# Reading a nanobody interface, edit by edit

A lysine stood out on one helix of our target, a bacterial DUF493 domain-containing protein. Aspartates from our 126-residue nanobody paired with its charge, while hydrophobic side chains lay against it.

Target: MPDYRVKISETKEEDLEYHHYLVTAKDEKEAKKFAMRFIERFIDDDNDPDIIENGYTFYNKAVIVKIKSIKETTKEKFKEFLLKLHTINMT

Starting nanobody: EVQLVESGGGLVQPGGSLRLSCAASGRTSSIDVMAWYRQAPGKGRELVAGITDGDSTTYADSVKGRFTISRDNAKNTLYLQMNSLRPEDTAVYYCAALIFYRYGNVYSESNSYLYWGQGTLVTVSS

Folding the sequences together gives this model.
């Protein structure tokens, strides 16, 4: 079963962050569906998110989450990709 | 839970070499990525080198060709061979281990577990 790297943007007020998920799915459409369900689970279940093109808004549009890309990959390539991004800055 | 203990730091002259070790214990079979970071005084932590459980490696541009990351799975130990050391390599070096959060068929980097060792000091000076 294929693996997909899903790039997510999260805009919170003026701050923009990117996140990456590895999703195992039969095709790209299913990968998008699983990613969207996963995003929804991280927002308070008592909130009704608004559906927008390729994403959701939460908390009266204070938070905007969008899928930016979906690309077929492997688990090992995903780990290598994250290493190259070296996304951790600790102070 | 994972515990990491670094060793091998010390004082070395420019051009010298050191080998750092990081002993891992606990749930080590679950580790997806191990890495070395460093923090110089007054600066943030920066990635030095990383290695996956499949042996793919990456290096910061500033250390390429001088440092080599490796591991010994039988000993659950991560290594950093540091050659041609420069004064700007002076820092506390930290071992890190990353375990991805998994939910169903989704692995998320942003919700992953990150473990740190206590650090080992490397000083490069005359």
């Amino acid at each position: 079963m294929p693996d997909y790297r899903v790039k997510i943007s999260e805009t919170k007020e003026e701050d923009l962050e990117y996140h990456h998920y590895l999703v195992t799915a039969k095709d790209e459409k299913e990968a998008k569906k699983f990613a969207m369900r996963f995003i929804e689970r991280f927002i308070d279940d008592d909130n009704d998110p608004d559906i927008i093109e390729n994403g959701y808004t939460f908390y009266n549009k204070a938070v905007i989450v969008k899928i930016k890309s979906i690309k077929e990959t492997t688990k090992e390539k995903f780990k290598e990709f994250l290493l190259k991004l070296h996304t951790i800055n600790m102070t | 839970e994972v515990q990491l203990v670094e060793s091998g730091g010390g004082l070395v002259q420019p051009g010298g070499s050191l080998r750092l070790s990081c002993a891992a214990s606990g749930r080590t079979s679950s580790i997806d990525v191990m890495a070395w970071y460093r923090q110089a005084p007054g600066k943030g932590r920066e990635l030095v080198a990383g290695i996956t459980d499949g042996d793919s490696t990456t290096y910061a541009d500033s250390v390429k060709g001088r440092f080599t990351i490796s591991r010994d799975n039988a000993k659950n130990t991560l290594y950093l061979q540091m050659n041609s050391l420069r004064p700007e390599d002076t820092a506390v070096y930290y071992c890190a281990a990353l375990i991805f959060y998994r939910y169903g068929n989704v692995y998320s980097e942003s919700n992953s577990y990150l473990y740190w060792g206590q650090g080992t000091l490397v000083t490069v000076s005359s």

Every structure and every effect on binding came from computation, and none was measured. Numbering ran sequentially along each chain, with no antibody scheme. Throughout, edited residues belonged to the binder and their contact partners to the target.

That lysine was Lys79, and all three binding loops met it. CDR3 also followed the target strand around Leu22 and Thr24 and reached the helix bearing Phe34, Phe38 and Arg41.

## 1. Asn105Val and Glu109Ser

We began in CDR3. Asn105 hydrogen-bonded to the backbone of target Thr24 and touched Phe34, while Glu109 rested on Leu82. With Asn105Val and Glu109Ser, the nanobody was predicted to bind more loosely. No reliable pose emerged to explain why, and the start remained the current lead.

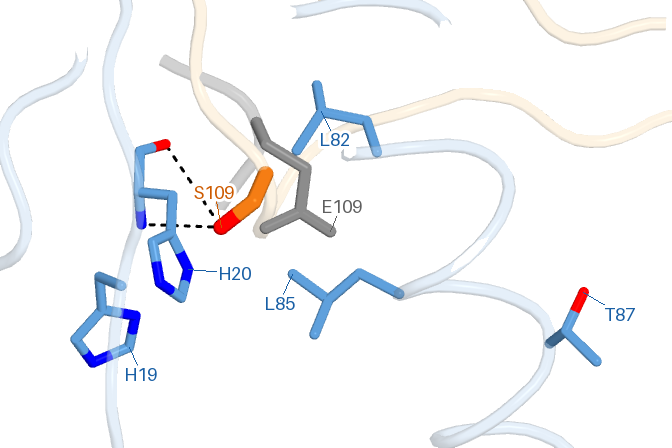
Glu109Ser, with the old side chain gray, the new one orange, and target residues including His19 and Leu82 blue. Here and below, any dashes link polar atoms that lie close in one sampled model; the text counts only contacts that most of the models share.

## 2. Val33Ile and Phe100Leu

Val33, in CDR1, touched target Lys79 and Leu83; Phe100, in CDR3, touched Phe78, Lys79 and Leu82. Val33Ile with Phe100Leu was predicted to enhance affinity, giving us a new lead. Both positions kept their partners, so perhaps the reshaped hydrophobic pair fitted the helix better.

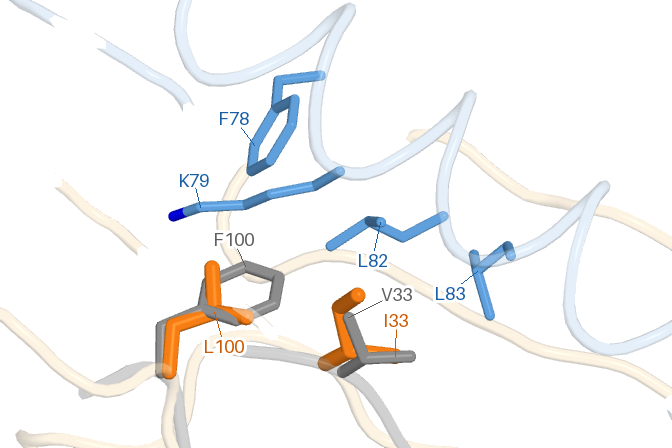
Phe100Leu and Val33Ile with target Phe78, Lys79, Leu82 and Leu83.

## 3. Asn105Pro and Val106Ser

Asn105 held target Thr24, and Val106 sat among Tyr21, Val23, Phe34 and Phe38. On this prediction, Asn105Pro with Val106Ser would make binding much weaker. The binder shifted, Pro105 kept only Phe34, and Ser106 found no stable partner. Proline lacks a backbone NH and serine is polar, so strand pairing and hydrophobic packing probably both suffered.

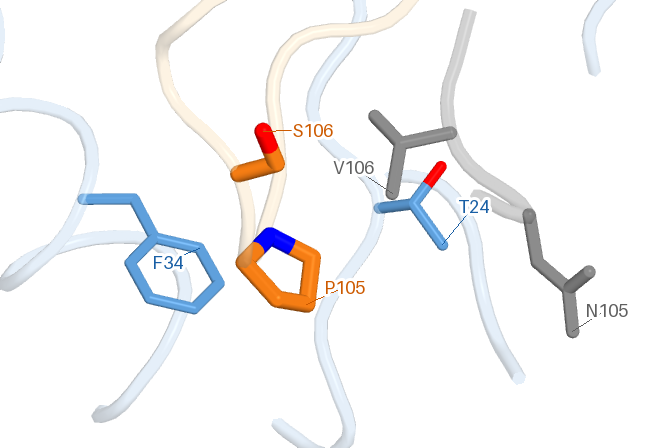
Asn105Pro and Val106Ser with target Thr24 and Phe34, the old binder overlaid on the new pose.

## 4. Tyr107Arg and Tyr113Asn

In CDR3, Tyr107 paired backbones with target Leu22 and touched Lys75; Tyr113 had no regular partner. There was reason to expect stronger binding from Tyr107Arg with Tyr113Asn, and both were carried forward. Arg107 kept those contacts, though near the like charge of Lys79, and Asn113 stayed unengaged. The contacts did not explain the gain.

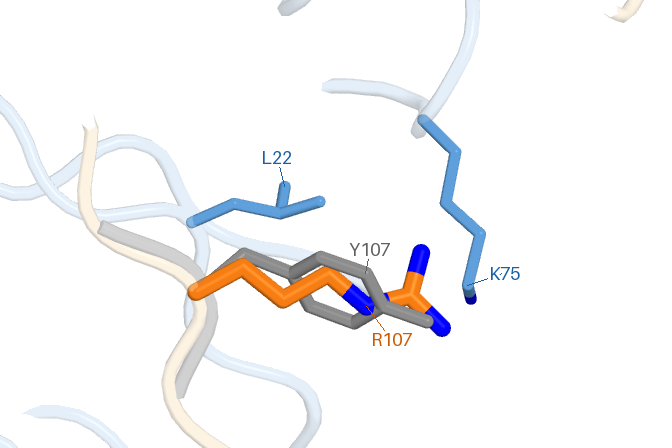
Tyr107Arg with target Leu22 and Lys75.

## 5. Ile33Val and Asn105Val

Ile33 lay against target Lys79 and Leu83, and Asn105 against Thr24 and Phe34. The modelled effect of Ile33Val with Asn105Val was strongly detrimental. In a shifted pose, Val33 kept its partners, but Val105 merely grazed Leu22 and Val23. Losing the bonds to Thr24 was a plausible cause.

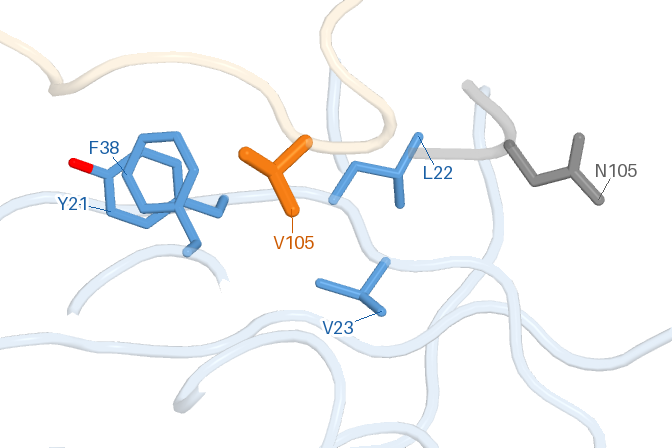
Asn105Val with target Tyr21, Leu22, Val23 and Phe38, the old binder overlaid on the new pose.

## 6. Ile51Tyr and Leu114Val

Ile51, in CDR2, brushed target Leu83, while Leu114, in CDR3, made no lasting contact. Think of Ile51Tyr with Leu114Val as a large predicted downgrade. Val114 reached His86, Tyr51 had no partner, and binder Asp32 lost its salt bridge to Lys79. The bulky tyrosine may have disturbed the neighboring loops.

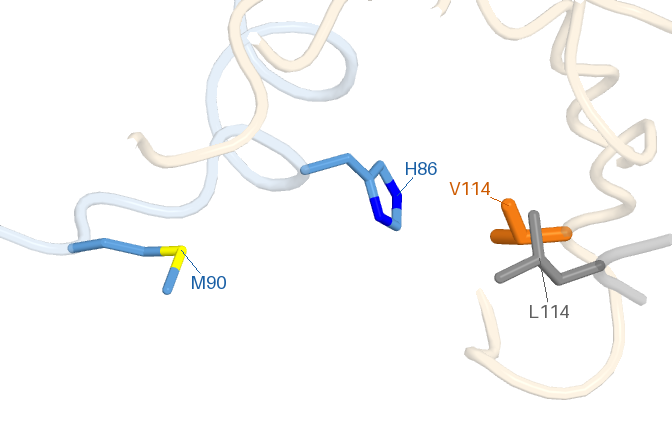
Leu114Val with target His86 and Met90.

## 7. Asp53Ser, Asn105Val and Ser110Asp

Asp53, in CDR2, formed a salt bridge with target Lys79; Asn105 bonded to Thr24, and Ser110 to His19. With Asp53Ser, Asn105Val and Ser110Asp, the nanobody was predicted to bind far more loosely. The binder moved: Ser53 hydrogen-bonded to Lys79, Val105 met Tyr21 and Phe38, and Asp110 disengaged. Any of the lost polar interactions could have mattered.

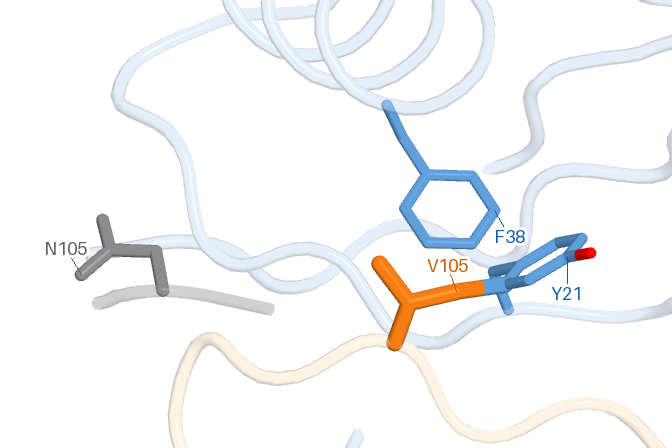
Asn105Val with target Tyr21 and Phe38, the old binder overlaid on the new pose.

## 8. Tyr101Trp, Asn105Gln and Leu114Met

Tyr101 touched target Phe38, Asn105 held Thr24 and Phe34, and Leu114 was unengaged. Tyr101Trp, Asn105Gln and Leu114Met together were predicted to enhance affinity, and this variant became the current lead. Trp101 spanned Phe38 and Arg41, Gln105 kept the backbone pairing and Phe34, and Met114 grazed His86. The broader ring may have helped, though this step did not isolate it.

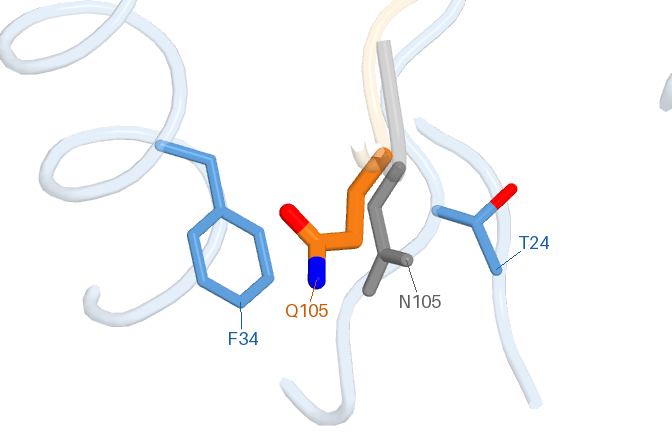
Asn105Gln with target Thr24 and Phe34.

## 9. Asp32Gly, Asp53Lys and Leu98Ile

Back at target Lys79, Asp32 and Asp53 supplied the salt bridges, while Leu98 brushed Leu82. On this prediction, Asp32Gly, Asp53Lys and Leu98Ile would make binding much weaker. The binder could not be placed with confidence. Removing both acids and bringing a positive charge toward Lys79 probably spoiled the charge match.

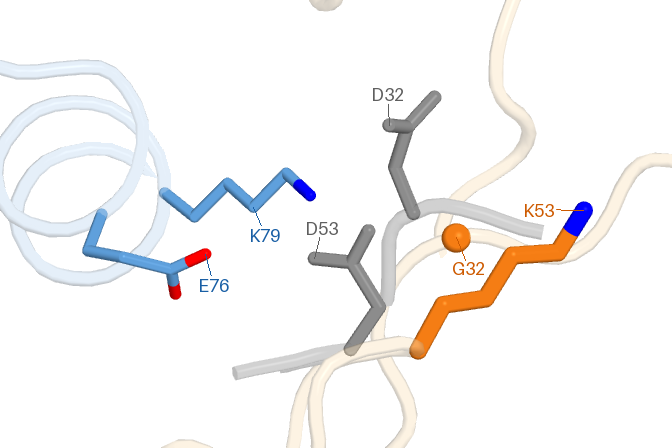
Asp53Lys and Asp32Gly with target Glu76 and Lys79.

## 10. Leu100Glu and Glu109Arg

Leu100 rested on target Phe78; Glu109 touched Leu82 and hydrogen-bonded to His86. There was reason to expect far weaker binding from Leu100Glu with Glu109Arg. No dependable pose resulted. An acid beside hydrophobic Phe78, or the reversed charge near His86, may have been costly.

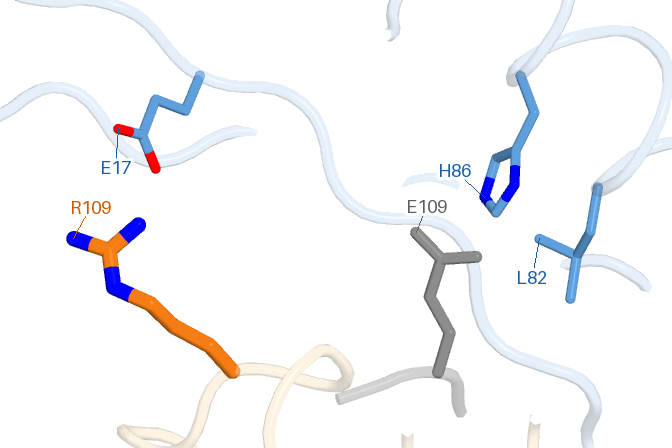
Glu109Arg with target Glu17, Leu82 and His86, the variant overlaid on the earlier pose.

## 11. Asp32Glu, Thr58Tyr and Tyr103Asp

Asp32 paired with target Lys79, Thr58 touched Leu83, and Tyr103 covered Phe38 and Arg41. The computed effect of Asp32Glu, Thr58Tyr and Tyr103Asp was strongly detrimental. Yet Glu32 kept its bridge, Tyr58 added Thr87, and Asp103 gained a bridge to Arg41. Perhaps that new charge pair could not replace an aromatic ring against Phe38.

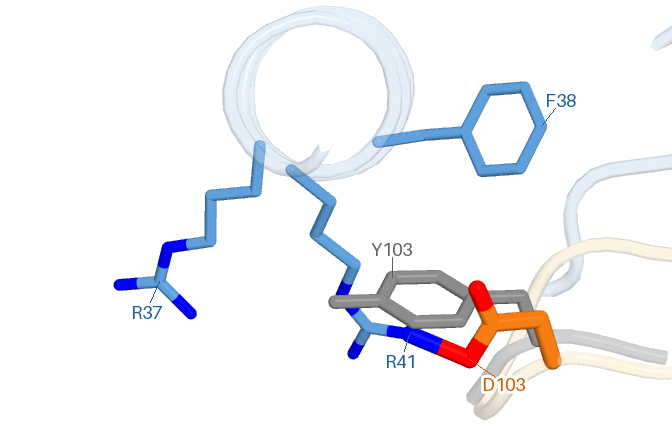
Tyr103Asp with target Arg37, Phe38 and Arg41.

## 12. Gln105Ile and Glu109Val

Gln105 met target Thr24 and Phe34, and Glu109 met Leu82 and His86. Gln105Ile with Glu109Val amounted to a large predicted downgrade. The pose was uncertain, so we could only suspect that branched hydrophobic side chains suited this stretch of CDR3 poorly.

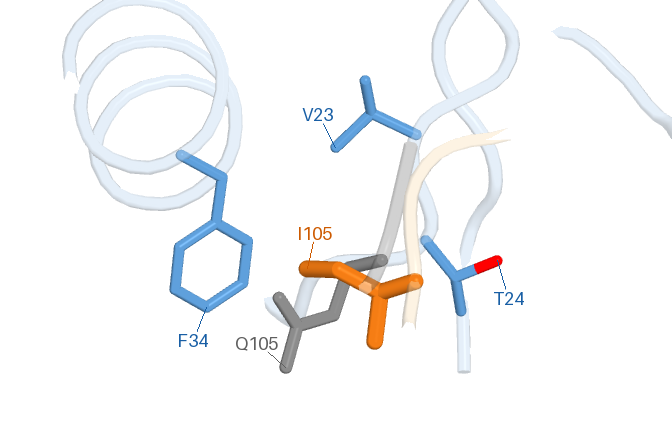
Gln105Ile with target Val23, Thr24 and Phe34.

## 13. Thr52Ser and Ser56Lys

In CDR2, Thr52 hydrogen-bonded to target Glu76, and Ser56 to Glu80. With Thr52Ser and Ser56Lys, the nanobody was expected to bind far more loosely. Lys56 bridged to Glu76, but Ser52 only skimmed Lys79, and binder Asp32 lost its bridge as the pose changed. The rearrangement apparently cost more than the new pair returned.

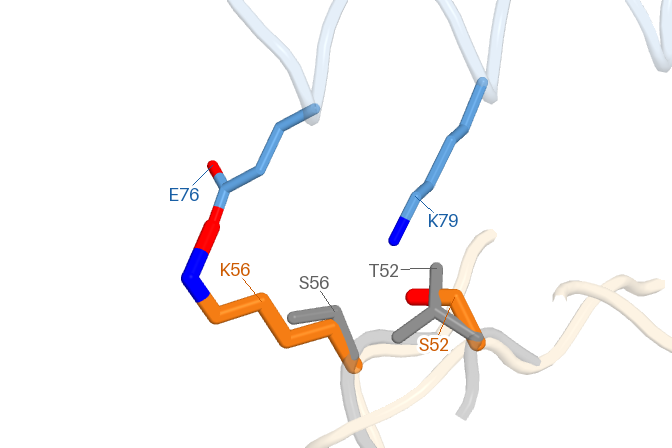
Ser56Lys and Thr52Ser with target Glu76 and Lys79, the old binder overlaid on the new pose.

## 14. Leu100Gln and Glu109Met

Leu100 lay on target Phe78, and Glu109 on Leu82 and His86. Compared with the current lead, Leu100Gln with Glu109Met was predicted to reduce affinity sharply. Gln100 disengaged, while Met109 spread over Phe78, Lys79 and Leu82. That packing seemingly could not make up for the leucine and the bond to His86.

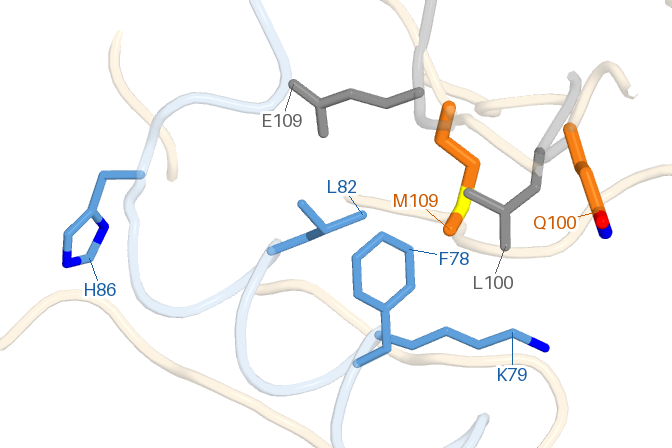
Glu109Met and Leu100Gln with target Phe78, Lys79, Leu82 and His86.

## 15. Ile33Met, Gln105Leu and Arg107Val

Ile33 touched target Lys79, Leu82 and Leu83, while Gln105 and Arg107 paired with Thr24 and Leu22. On this prediction, Ile33Met, Gln105Leu and Arg107Val would make binding much weaker. Without a trustworthy pose, we could not separate trouble at the helix from trouble at the strand.

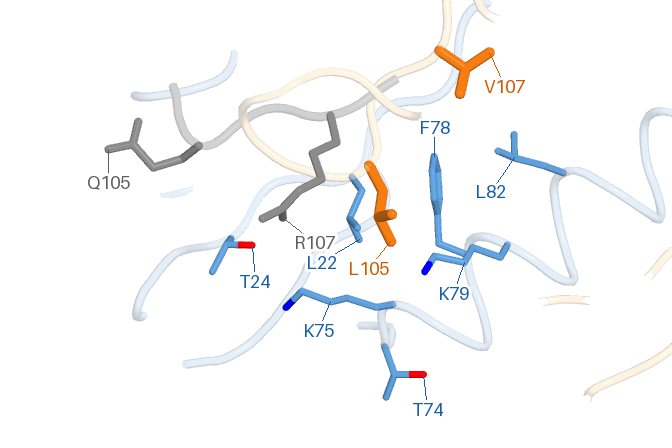
Arg107Val and Gln105Leu with target Leu22, Thr24 and Lys75, the variant overlaid on the earlier pose.

## 16. Asp53Ile and Gly54His

Asp53 bridged to target Lys79 while sitting near acidic Glu76, which Gly54 grazed. There was reason to expect far weaker binding from Asp53Ile with Gly54His. The binder's placement was unresolved. Losing the bridge, or glycine's flexibility, may have outweighed any relief from repulsion.

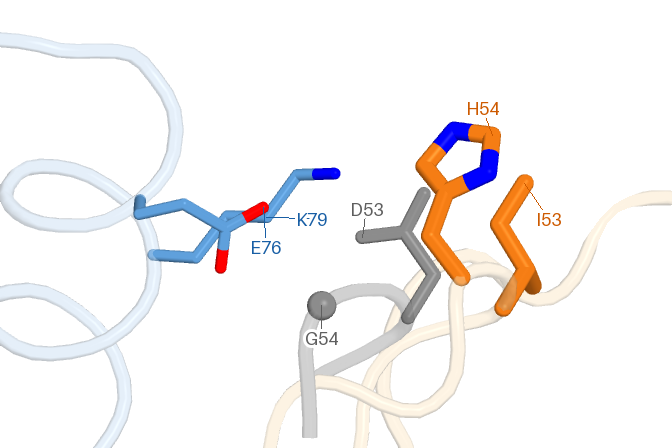
Asp53Ile and Gly54His with target Glu76 and Lys79.

## 17. Gln105Asn and Arg107Tyr

Gln105 and Arg107 paired with the target strand, Arg107 also hydrogen-bonding to Thr24. The predicted effect of Gln105Asn with Arg107Tyr was detrimental. Both backbone pairings survived, and Asn105 added a bond to Thr24 while Tyr107 lacked one. Losses elsewhere, including binder Tyr37's bond to target His86, may have contributed.

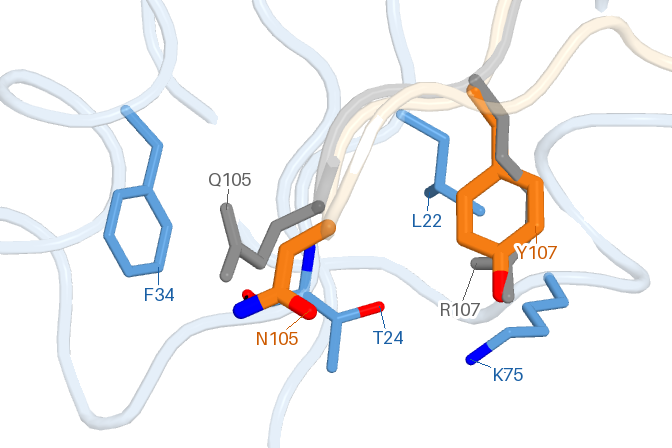
Arg107Tyr and Gln105Asn with target Leu22, Thr24, Phe34 and Lys75.

## 18. Ile33Val and Trp101Tyr

Ile33 contacted target Lys79, Leu82 and Leu83, and Trp101 covered Phe38 and Arg41. Think of Ile33Val with Trp101Tyr as a predicted downgrade. Val33 no longer reached Leu82, and Tyr101 only brushed its partners, suggesting that the larger side chains filled these surfaces better.

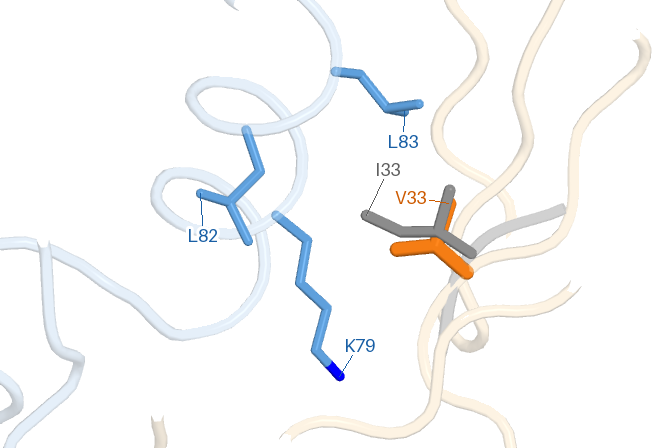
Ile33Val with target Lys79, Leu82 and Leu83.

## What the target wanted

The best design came from step 8 and was predicted to bind far better than the start. It carried Val33Ile, Phe100Leu, Tyr101Trp, Asn105Gln, Tyr107Arg, Tyr113Asn and Leu114Met.

Final nanobody: EVQLVESGGGLVQPGGSLRLSCAASGRTSSIDIMAWYRQAPGKGRELVAGITDGDSTTYADSVKGRFTISRDNAKNTLYLQMNSLRPEDTAVYYCAALILWRYGQVRSESNSNMYWGQGTLVTVSS

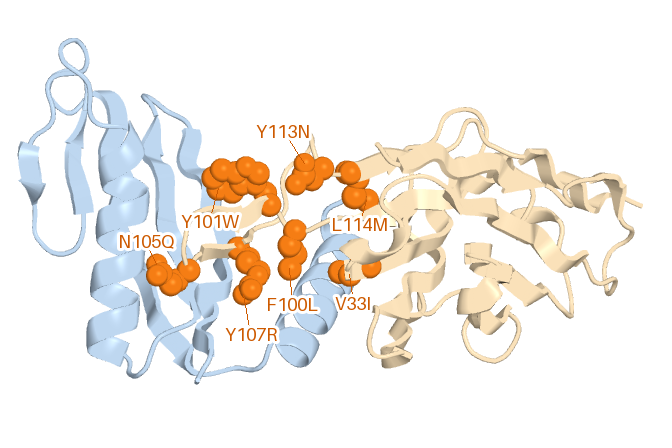
The final complex, with the target pale blue, the binder pale orange, and side chains differing from the start as orange spheres.

Because edits always came in groups, each positional preference remained an inference. Around target Lys79, the predictions favored acids at binder positions 32 and 53, with Ile33 and Leu100 on the adjoining hydrophobic face. They also favored keeping the binder's small hydroxyl residues Thr52 and Ser56 opposite target Glu76 and Glu80, and its Glu109 beside His86.

Over target Phe38 and Arg41, they favored large aromatics at binder positions 101 and 103. Along the strand, they favored backbone pairing through Gln105 and Arg107, with hydrophobic Val106 between them and an amide side chain retained at 105.

The predictions went against variants that put a hydrophobic residue or proline at 105, made 100 polar, removed the acid at 53 or 109, or gained a salt bridge at the expense of existing packing.